The target was a bacterial NTP pyrophosphohydrolase.

Target sequence: MEENYIKRIRSLVGNEYIMVNATAVVIVNDSGEVLLEKRSDNNLWGLPGGLMELNETIKEAAIREVKEETNLDVCLTRFIGVFSNPFMRWKELDYAKVFTFAFTAKVIGGELKINDHESLEMKYFAYEELPPLHSIDTIEIIEQYYNFNKIMIEGEIYDG

Starting nanobody (the binder), numbered sequentially along its chain: QVQLVESGGGLVQAGGSLRLSCAASGSTISNYYIGWYRQAPGKERELVAAITIYGLKLYADSVKGRFTISRDNAKNTVYLQMNSLKPEDTAVYYCNFVSRYGYGYYEENYFYWGKGTPVTVSS

Here is the predicted structure of the unmutated complex.
């Protein structure tokens, strides 16, 4: 079994509070509904995405995570911003501050299906009918997509 | 420090209504993602409704159309209006504030919980 980055770091530092990086991808259908996945760890909904590995770029991680979780092949279309969850918890023994790089994408191939054990369900939702979301960064990414359309840094519009 | 005090719970017959309040002190509510959770005996705490700093309202499927979350920034208070109540809505209801900014390494510096207000819906 390949040891991924987070497992390696945890083997060195245990349950210490650490920082990690992730990607998240907004994929919408022709009706403007956003693709969400219901997480097996907390039964709340989130965007396709996940933790980065050392041997990939940010954009490569975003595309890889979408493929791994949804079986969709995507092309990234726009950078949404950088977001954080100051206290992401994976079960009671794993937690970290997560910085997430978020993108929009369009589907260029593949067929939507649940591809791993971390997802219970995948569905497109209208913005006005969004289900409970698992984290504040997920909320802010979706808000940026629908309402602001400017680069956002941790919930604030960056207007440089 | 942020403190949250829930009120408005009680006993109500099925089909009735209750309005829960969550009064906050120690910080302004406009800076927080705010949620209402509930926990029935023997069950895990579940998110019922949330309101974002931008005003987006999120609802669990089980309460959609019956419950409404709102906030009053002038009173520093968040509300949960619960209509058409059912016996399965019986639970202790908690408000929760999530901060983007905290102090140190500990979860309690980022997540603030009230002590809860019980709701019983009789059939």
């Amino acid at each position: 079994m390949e040891e991924n980055y987070i497992k390696r770091i945890r083997s060195l530092v245990g349950n210490e509070y650490i920082m990690v990086n992730a990607t998240a991808v907004v994929i919408v259908n022709d009706s403007g509904e956003v693709l969400l996945e219901k997480r097996s760890d907390n039964n709340l909904w989130g965007l396709p995405g996940g933790l980065m590995e050392l041997n990939e770029t940010i954009k490569e991680a975003a595309i890889r995570e979408v493929k791994e979780e949804t079986n969709l092949d995507v092309c990234l279309t726009r950078f949404i911003g950088v977001f954080s969850n100051p206290f992401m918890r994976w079960k009671e023994l794993d937690y970290a501050k997560v910085f997430t790089f978020a993108f929009t994408a369009k589907v260029i191939g593949g067929e939507l299906k649940i591809n791993d054990h971390e997802s219970l369900e995948m569905k497109y939702f209208a913005y006005e009918e969004l289900p409970p979301l698992h984290s504040i960064d997920t909320i802010e990414i979706i808000e940026q997509y629908y309402n602001f359309n400017k680069i956002m840094i941790e919930g604030e519009i960056y207007d440089g | 420090q942020v403190q949250l005090v829930e009120s408005g719970g009680g006993l109500v017959q099925a089909g009735g209504s209750l309005r829960l309040s969550c009064a906050a002190s120690g910080s302004t509510i406009s800076n927080y993602y705010i949620g209402w959770y509930r926990q029935a005996p023997g069950k895990e705490r579940e998110l019922v409704a949330a309101i974002t700093i931008y005003g987006l309202k999120l609802y669990a499927d089980s309460v959609k159309g019956r419950f409404t979350i709102s906030r009053d920034n002038a009173k520093n208070t968040v509300y949960l209006q619960m209509n058409s109540l059912k016996p399965e809505d019986t639970a202790v209801y908690y408000c929760n504030f999530v901060s983007r900014y905290g102090y140190g390494y500990y979860e309690e510096n980022y997540f603030y919980w009230g002590k809860g207000t019980p709701v019983t819906v009789s059939s």

All structures and binding outcomes were computed from models of the complex rather than measured.

With Ile29→Phe, Tyr54→Arg, Arg100→Tyr and Glu107→Gly in round 1, predicted binding weakened sharply, leaving no reliable pose. In the parent sequence, CDR3 residues Arg100 and Glu107 had formed salt bridges with target Glu140 and Arg89, respectively, and Tyr54 had rested against target Glu143 and Phe148. Ile29 had made no stable contact. Removing both charge pairs was a plausible cause, though no substitution was isolated.

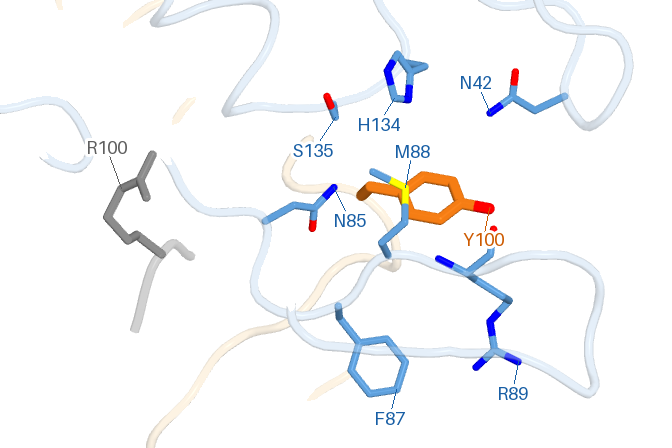
Arg100→Tyr overlaid on the parent pose near target Asn85, Phe87 and His134, with the old side chain gray, the new one orange and target residues blue. The close-ups each come from a single predicted structure, whose polar contacts are dashed; the discussion ignores those that don't recur across predictions.

In round 2, Leu58→Arg, Tyr105→Asp and Tyr106→Asn were predicted to make the nanobody bind far worse, with no dependable placement. Leu58 in CDR2 had lain against target Leu130, Leu133 and Ile139, a nonpolar patch probably ill suited to a charge. Tyr105 and Tyr106 had met target Tyr17 and, marginally, Phe87.

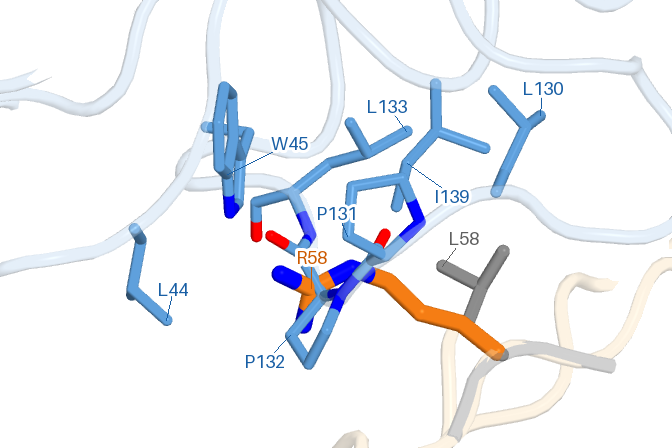
Leu58→Arg overlaid on the parent pose near target Leu130, Leu133 and Ile139.

Leu58→Ile, in round 3, was expected to strengthen the complex. Contact shifted from target Leu130, Leu133 and Ile139 to Pro131 and Pro132. Isoleucine is equally hydrophobic but branches nearer the backbone, which may have fitted this proline-containing loop better. The variant became the parent sequence.

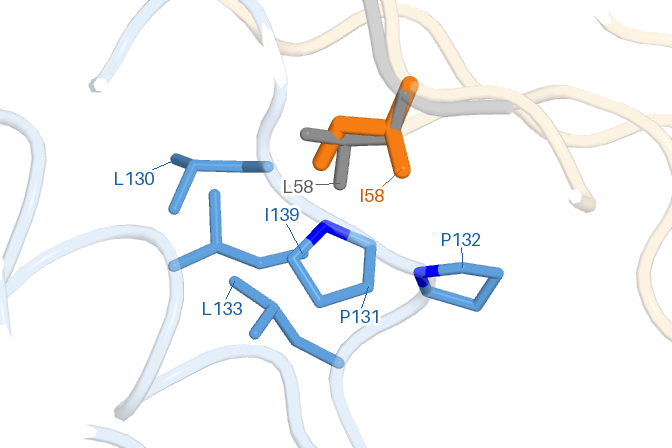
Leu58→Ile with target Leu130, Pro131, Pro132, Leu133 and Ile139.

The round 4 variant, carrying Arg100→Leu, Tyr101→Val and Glu107→Trp, performed far worse than the parent sequence in the prediction and found no credible pose. Tyr101 had no consistent contact at this stage. As in round 1, neutral residues replaced the partners of target Glu140 and Arg89, again suggesting that one or both salt bridges mattered.

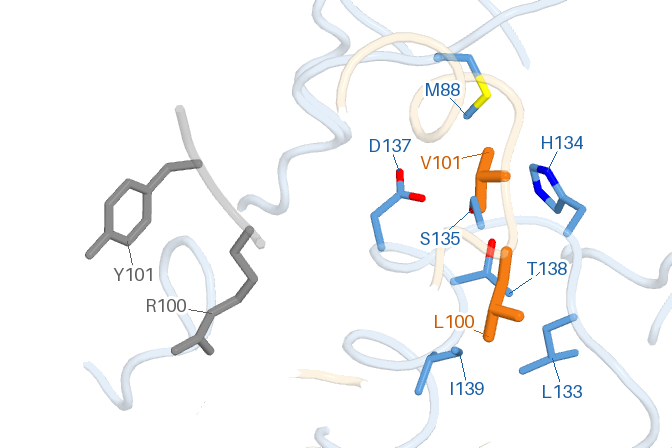
Arg100→Leu and Tyr101→Val overlaid on the parent pose near target Met88, His134 and Asp137.

With Tyr33→Trp and Ser99→Ala in round 5, predicted binding held steady. In CDR1, Trp33 stayed against target Ile136 and Ile139 but lost tyrosine's hydrogen bond to Glu140, while Ala99 gave up a faint contact with target Pro86. Binder Tyr101 gained a hydrogen bond to target Glu140, perhaps offsetting these and other losses. The parent sequence was retained.

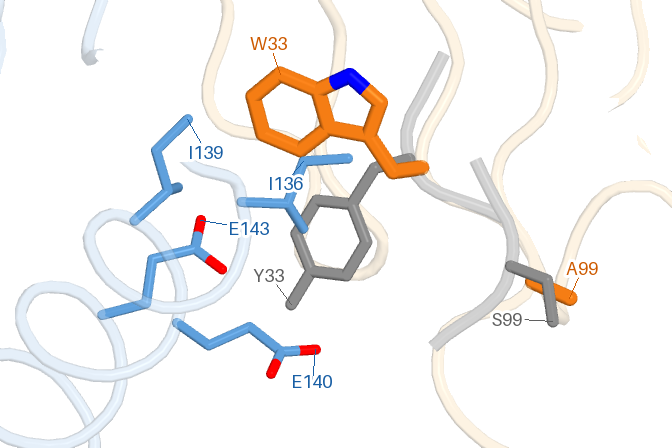
Tyr33→Trp and Ser99→Ala with target Ile136, Ile139, Glu140 and Glu143.

In round 6, Thr52→Leu, Leu56→Ile, Tyr59→Trp and Arg100→Leu made the modelled nanobody bind far worse, without a trustworthy pose. Thr52 had hydrogen-bonded to target Glu143 and Arg100 had paired with Glu140, roles leucine cannot fill. Leu56 had contacted target Tyr127 and Glu143, whereas Tyr59 only grazed the target. Their separate effects were unresolved.

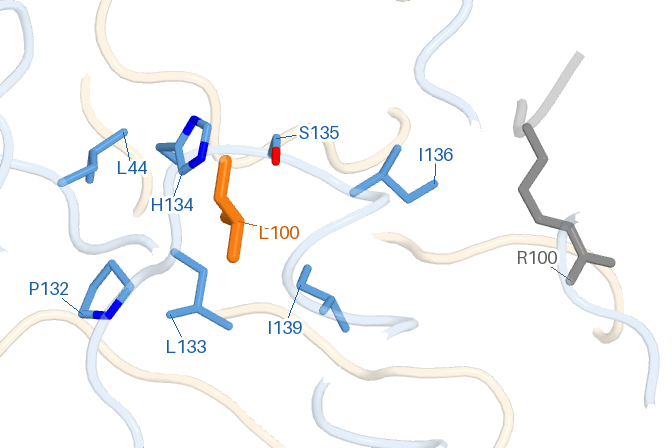
Arg100→Leu overlaid on the parent pose near target His134, Ser135 and Ile136.

Tyr54→Arg and Tyr106→Phe, in round 7, were expected to strengthen the complex. Arg54 kept contact with target Phe148 but lost Glu143 and a hydrogen bond to the Gly155 backbone; Phe106 still only brushed target Phe87. The benefit may have been indirect, as binder Ile58, Arg100 and Tyr101 gained packing against target Ile139, Ile136 and Glu154, respectively. Both substitutions were carried forward.

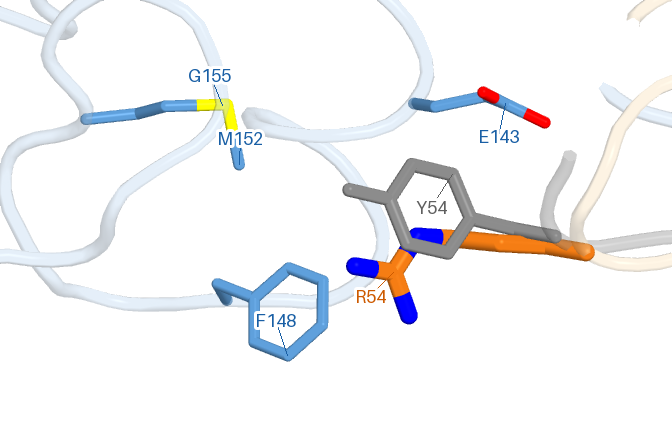
Tyr54→Arg with target Glu143, Phe148, Met152 and Gly155.

The round 8 variant, with Arg54→Asn, Asn109→Asp and Phe111→Gln, was predicted to outperform the parent sequence and replaced it. Asn54 left target Phe148 and hydrogen-bonded to Glu143, whose carboxylate suits an amide donor. Gln111 gave up phenylalanine's contact with target Phe87, and position 109 remained unengaged. The new bond was a possible explanation, but was not tested alone.

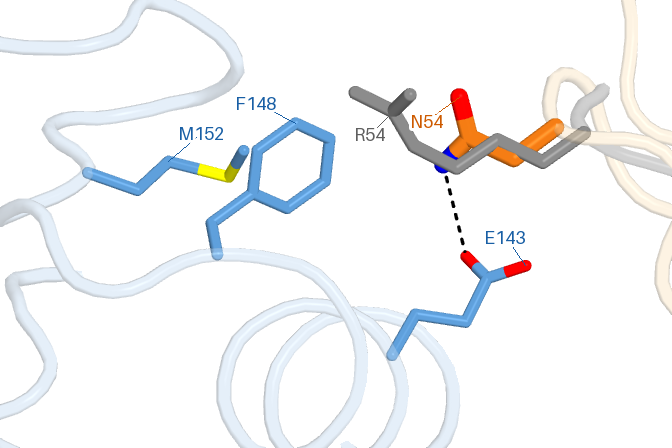
Arg54→Asn with target Glu143, Phe148 and Met152.

With Lys57→Arg, Ser99→Asp, Gly102→Pro and Tyr105→Lys in round 9, predicted binding improved, and all were kept. Direct contacts explained little: Arg57 skimmed target Glu128, Lys105 traded packing on target Tyr17 for a slight touch of Phe87, and positions 99 and 102 had no lasting contact. Proline may have stiffened CDR3, where Arg100 now also reached target Asp137.

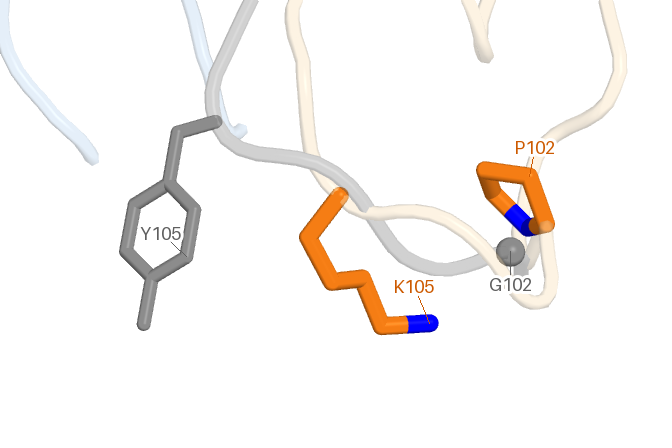
Tyr105→Lys and Gly102→Pro, with the old binder overlaid on the new pose and no target residue near enough to draw.

In round 10, Leu56→Tyr and Tyr59→Arg were predicted to make the nanobody bind far worse, and its placement became uncertain. Leu56 had rested on target Tyr127, where a larger ring may not have fitted. Alternatively, Arg59 may have been unfavorable beside nonpolar target residues Leu130, Pro131 and Pro132, which Tyr59 had lightly touched.

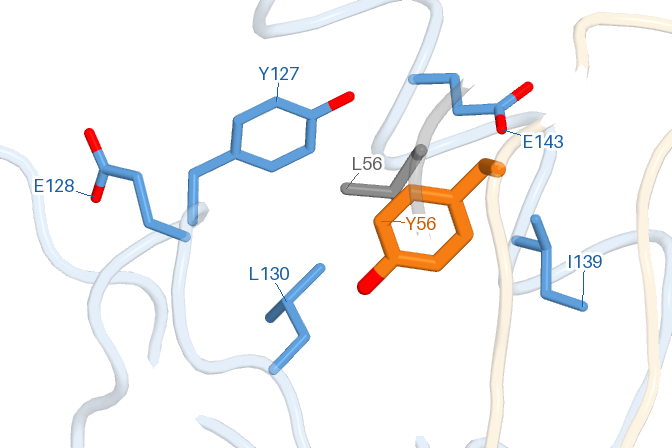
Leu56→Tyr with target Tyr127, Glu128, Leu130, Ile139 and Glu143.

Tyr101→His, in round 11, was expected to weaken the complex. Tyr101 had by then been hydrogen-bonding to target Glu140 and the Gly155 backbone while packing against Glu154 and Gly155. Histidine lost these bonds and only grazed that loop, suggesting that tyrosine's reach and hydroxyl were needed. Binder Tyr33 also lost its hydrogen bond to target Glu143.

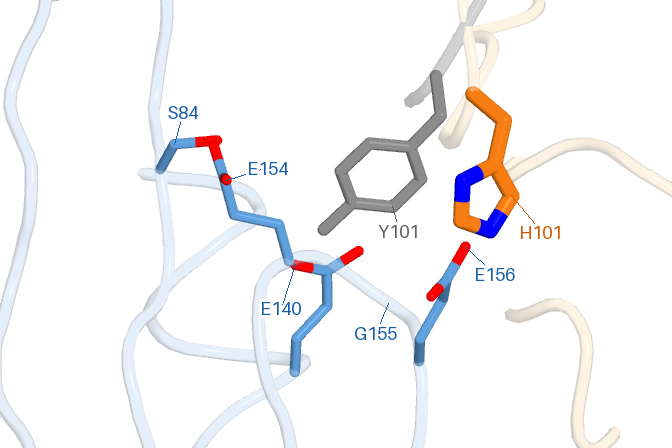
Tyr101→His with target Ser84, Glu140, Glu154, Gly155 and Glu156.

The round 12 variant, combining Tyr33→His, Arg100→Pro and Tyr110→Arg, fared far worse than the parent sequence in the model, with no settled pose. Tyr33 had packed against target Ile136 and bonded to Glu143, and Tyr110 had covered target Pro86 and Phe87. Proline could reproduce neither Arg100's salt bridge to target Glu140 nor its hydrogen bond to the Ser84 backbone. Any of these losses could have contributed.

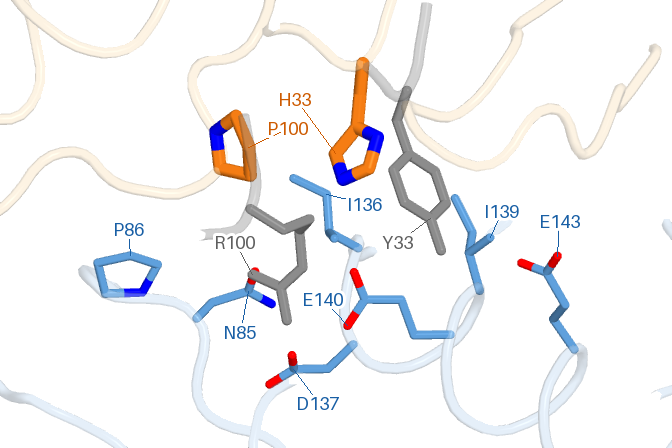
Arg100→Pro and Tyr33→His with target Pro86, Ile136, Asp137, Glu140 and Glu143.

With Ile58→Tyr in round 13, predicted binding weakened severely and no reliable pose remained. Ile58 had nestled against target Leu130, Pro131, Pro132 and Ile139. Together with the preference for isoleucine over leucine, this single substitution suggested a shape-sensitive hydrophobic site that could not accommodate a bulky, polar-tipped ring.

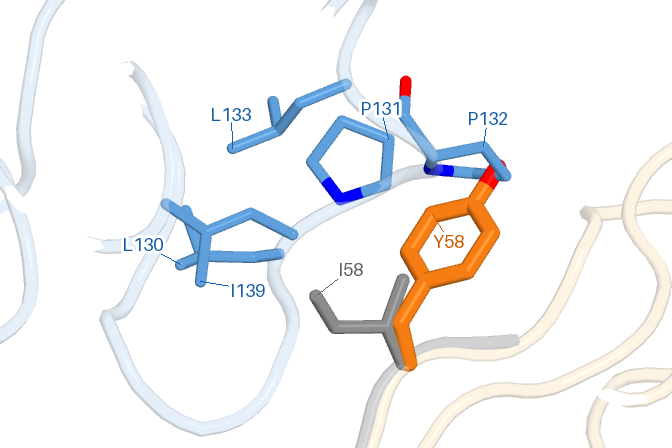
Ile58→Tyr overlaid on the parent pose near target Leu130, Pro131, Pro132 and Ile139.

In round 14, Tyr59→Phe made no appreciable difference to how the nanobody was predicted to bind. Phe59, like tyrosine, only brushed target Leu130 and Pro132, so the hydroxyl appeared dispensable. The parent sequence was unchanged.

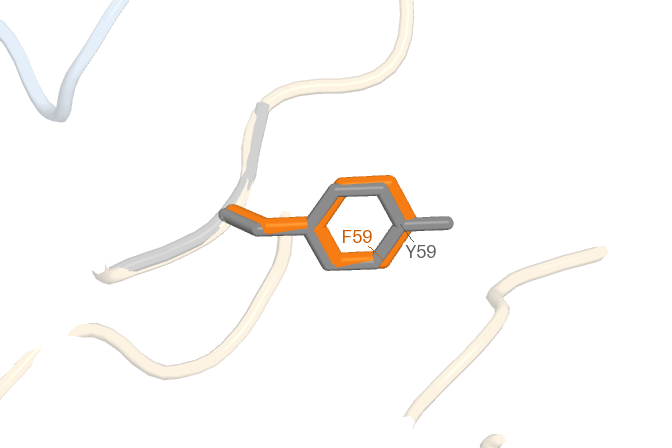
Tyr59→Phe, with no target residue near enough to draw.

Thr52→Arg, Tyr59→Phe and Arg100→Pro, in round 15, were expected to weaken the complex greatly, and yielded no convincing pose. Since Phe59 alone had been neutral, the other substitutions were the likelier causes. Arginine may have been too long for the place where Thr52 bonded to target Glu143, despite its complementary charge, and Pro100 again removed the salt bridge to target Glu140.

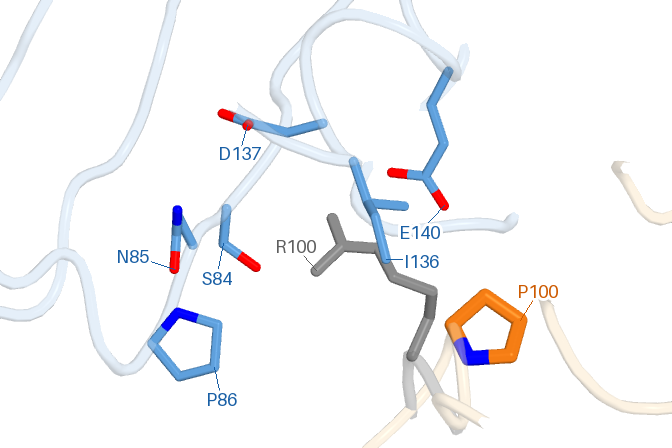
Arg100→Pro overlaid on the parent pose near target Ser84, Ile136, Asp137 and Glu140.

The round 16 variant, with Tyr33→Trp and Tyr59→Met, was predicted to perform worse than the parent sequence. Trp33 packed against target Ile136, Ile139 and Glu140 but lacked tyrosine's hydrogen bond to Glu143; Met59 remained peripheral. Binder Tyr101 lost its bond to target Glu140, the bond it had gained alongside Trp33 in round 5. This might explain the different outcomes, although the parent and accompanying substitution also differed.

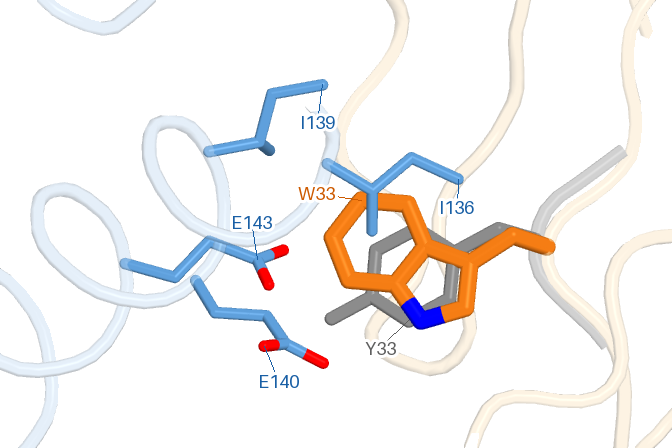
Tyr33→Trp with target Ile136, Ile139, Glu140 and Glu143.

With Tyr33→Lys, Arg100→Lys, Glu107→Asp and Tyr110→His in round 17, predicted binding fell steeply, leaving no dependable pose. Charges at 100 and 107 were conserved, but lysine lacks arginine's branched hydrogen-bonding group, and aspartate may have fallen short of target Arg89. Tyrosine packing against target Ile136, Pro86 and Phe87 was also at stake, so the cause could not be assigned.

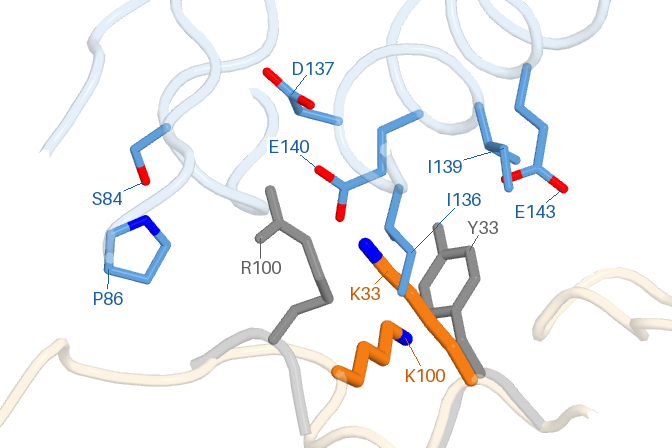
Tyr33→Lys and Arg100→Lys overlaid on the parent pose near target Ser84, Ile136, Glu140 and Glu143.

The best design was the round 9 variant, which had a confidently modelled interface and was predicted to bind far better than the starting nanobody. It carried Tyr54→Asn, Lys57→Arg, Leu58→Ile, Ser99→Asp, Gly102→Pro, Tyr105→Lys, Tyr106→Phe, Asn109→Asp and Phe111→Gln.

Final sequence: QVQLVESGGGLVQAGGSLRLSCAASGSTISNYYIGWYRQAPGKERELVAAITINGLRIYADSVKGRFTISRDNAKNTVYLQMNSLKPEDTAVYYCNFVDRYPYGKFEEDYQYWGKGTPVTVSS

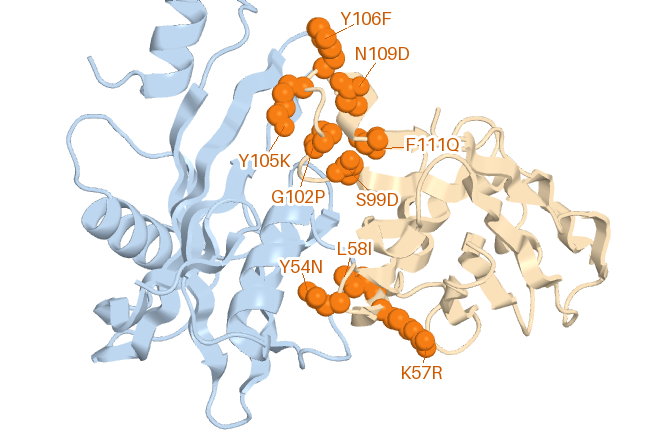
The final complex, with the target pale blue, the binder pale orange and side chains differing from the start as orange spheres.

The predictions favored a binder that met the target's acidic helix face with hydrogen-bond donors: Tyr33, Thr52 and Asn54 for target Glu143, and Arg100 and Tyr101 for target Glu140. They favored compact hydrophobic residues on the adjoining nonpolar surface, above all Ile58 against target Leu130, Pro131, Pro132 and Ile139. Binder Leu47, Leu56 and Val98 added packing on target Pro132, Tyr127 and Ile136, respectively. Further along CDR3, Glu107 paired with target Arg89, and Tyr110 covered target Pro86 and Phe87.

The clearest substitutions to avoid were tyrosine at binder position 58 and histidine at 101, each unfavorable alone. Every variant that replaced Arg100, Glu107, Thr52, Leu56 or Tyr110 was also predicted to bind far worse, although always with other substitutions present. The models therefore favored keeping these residues and varying peripheral positions such as 57, 99, 105, 106 and 109.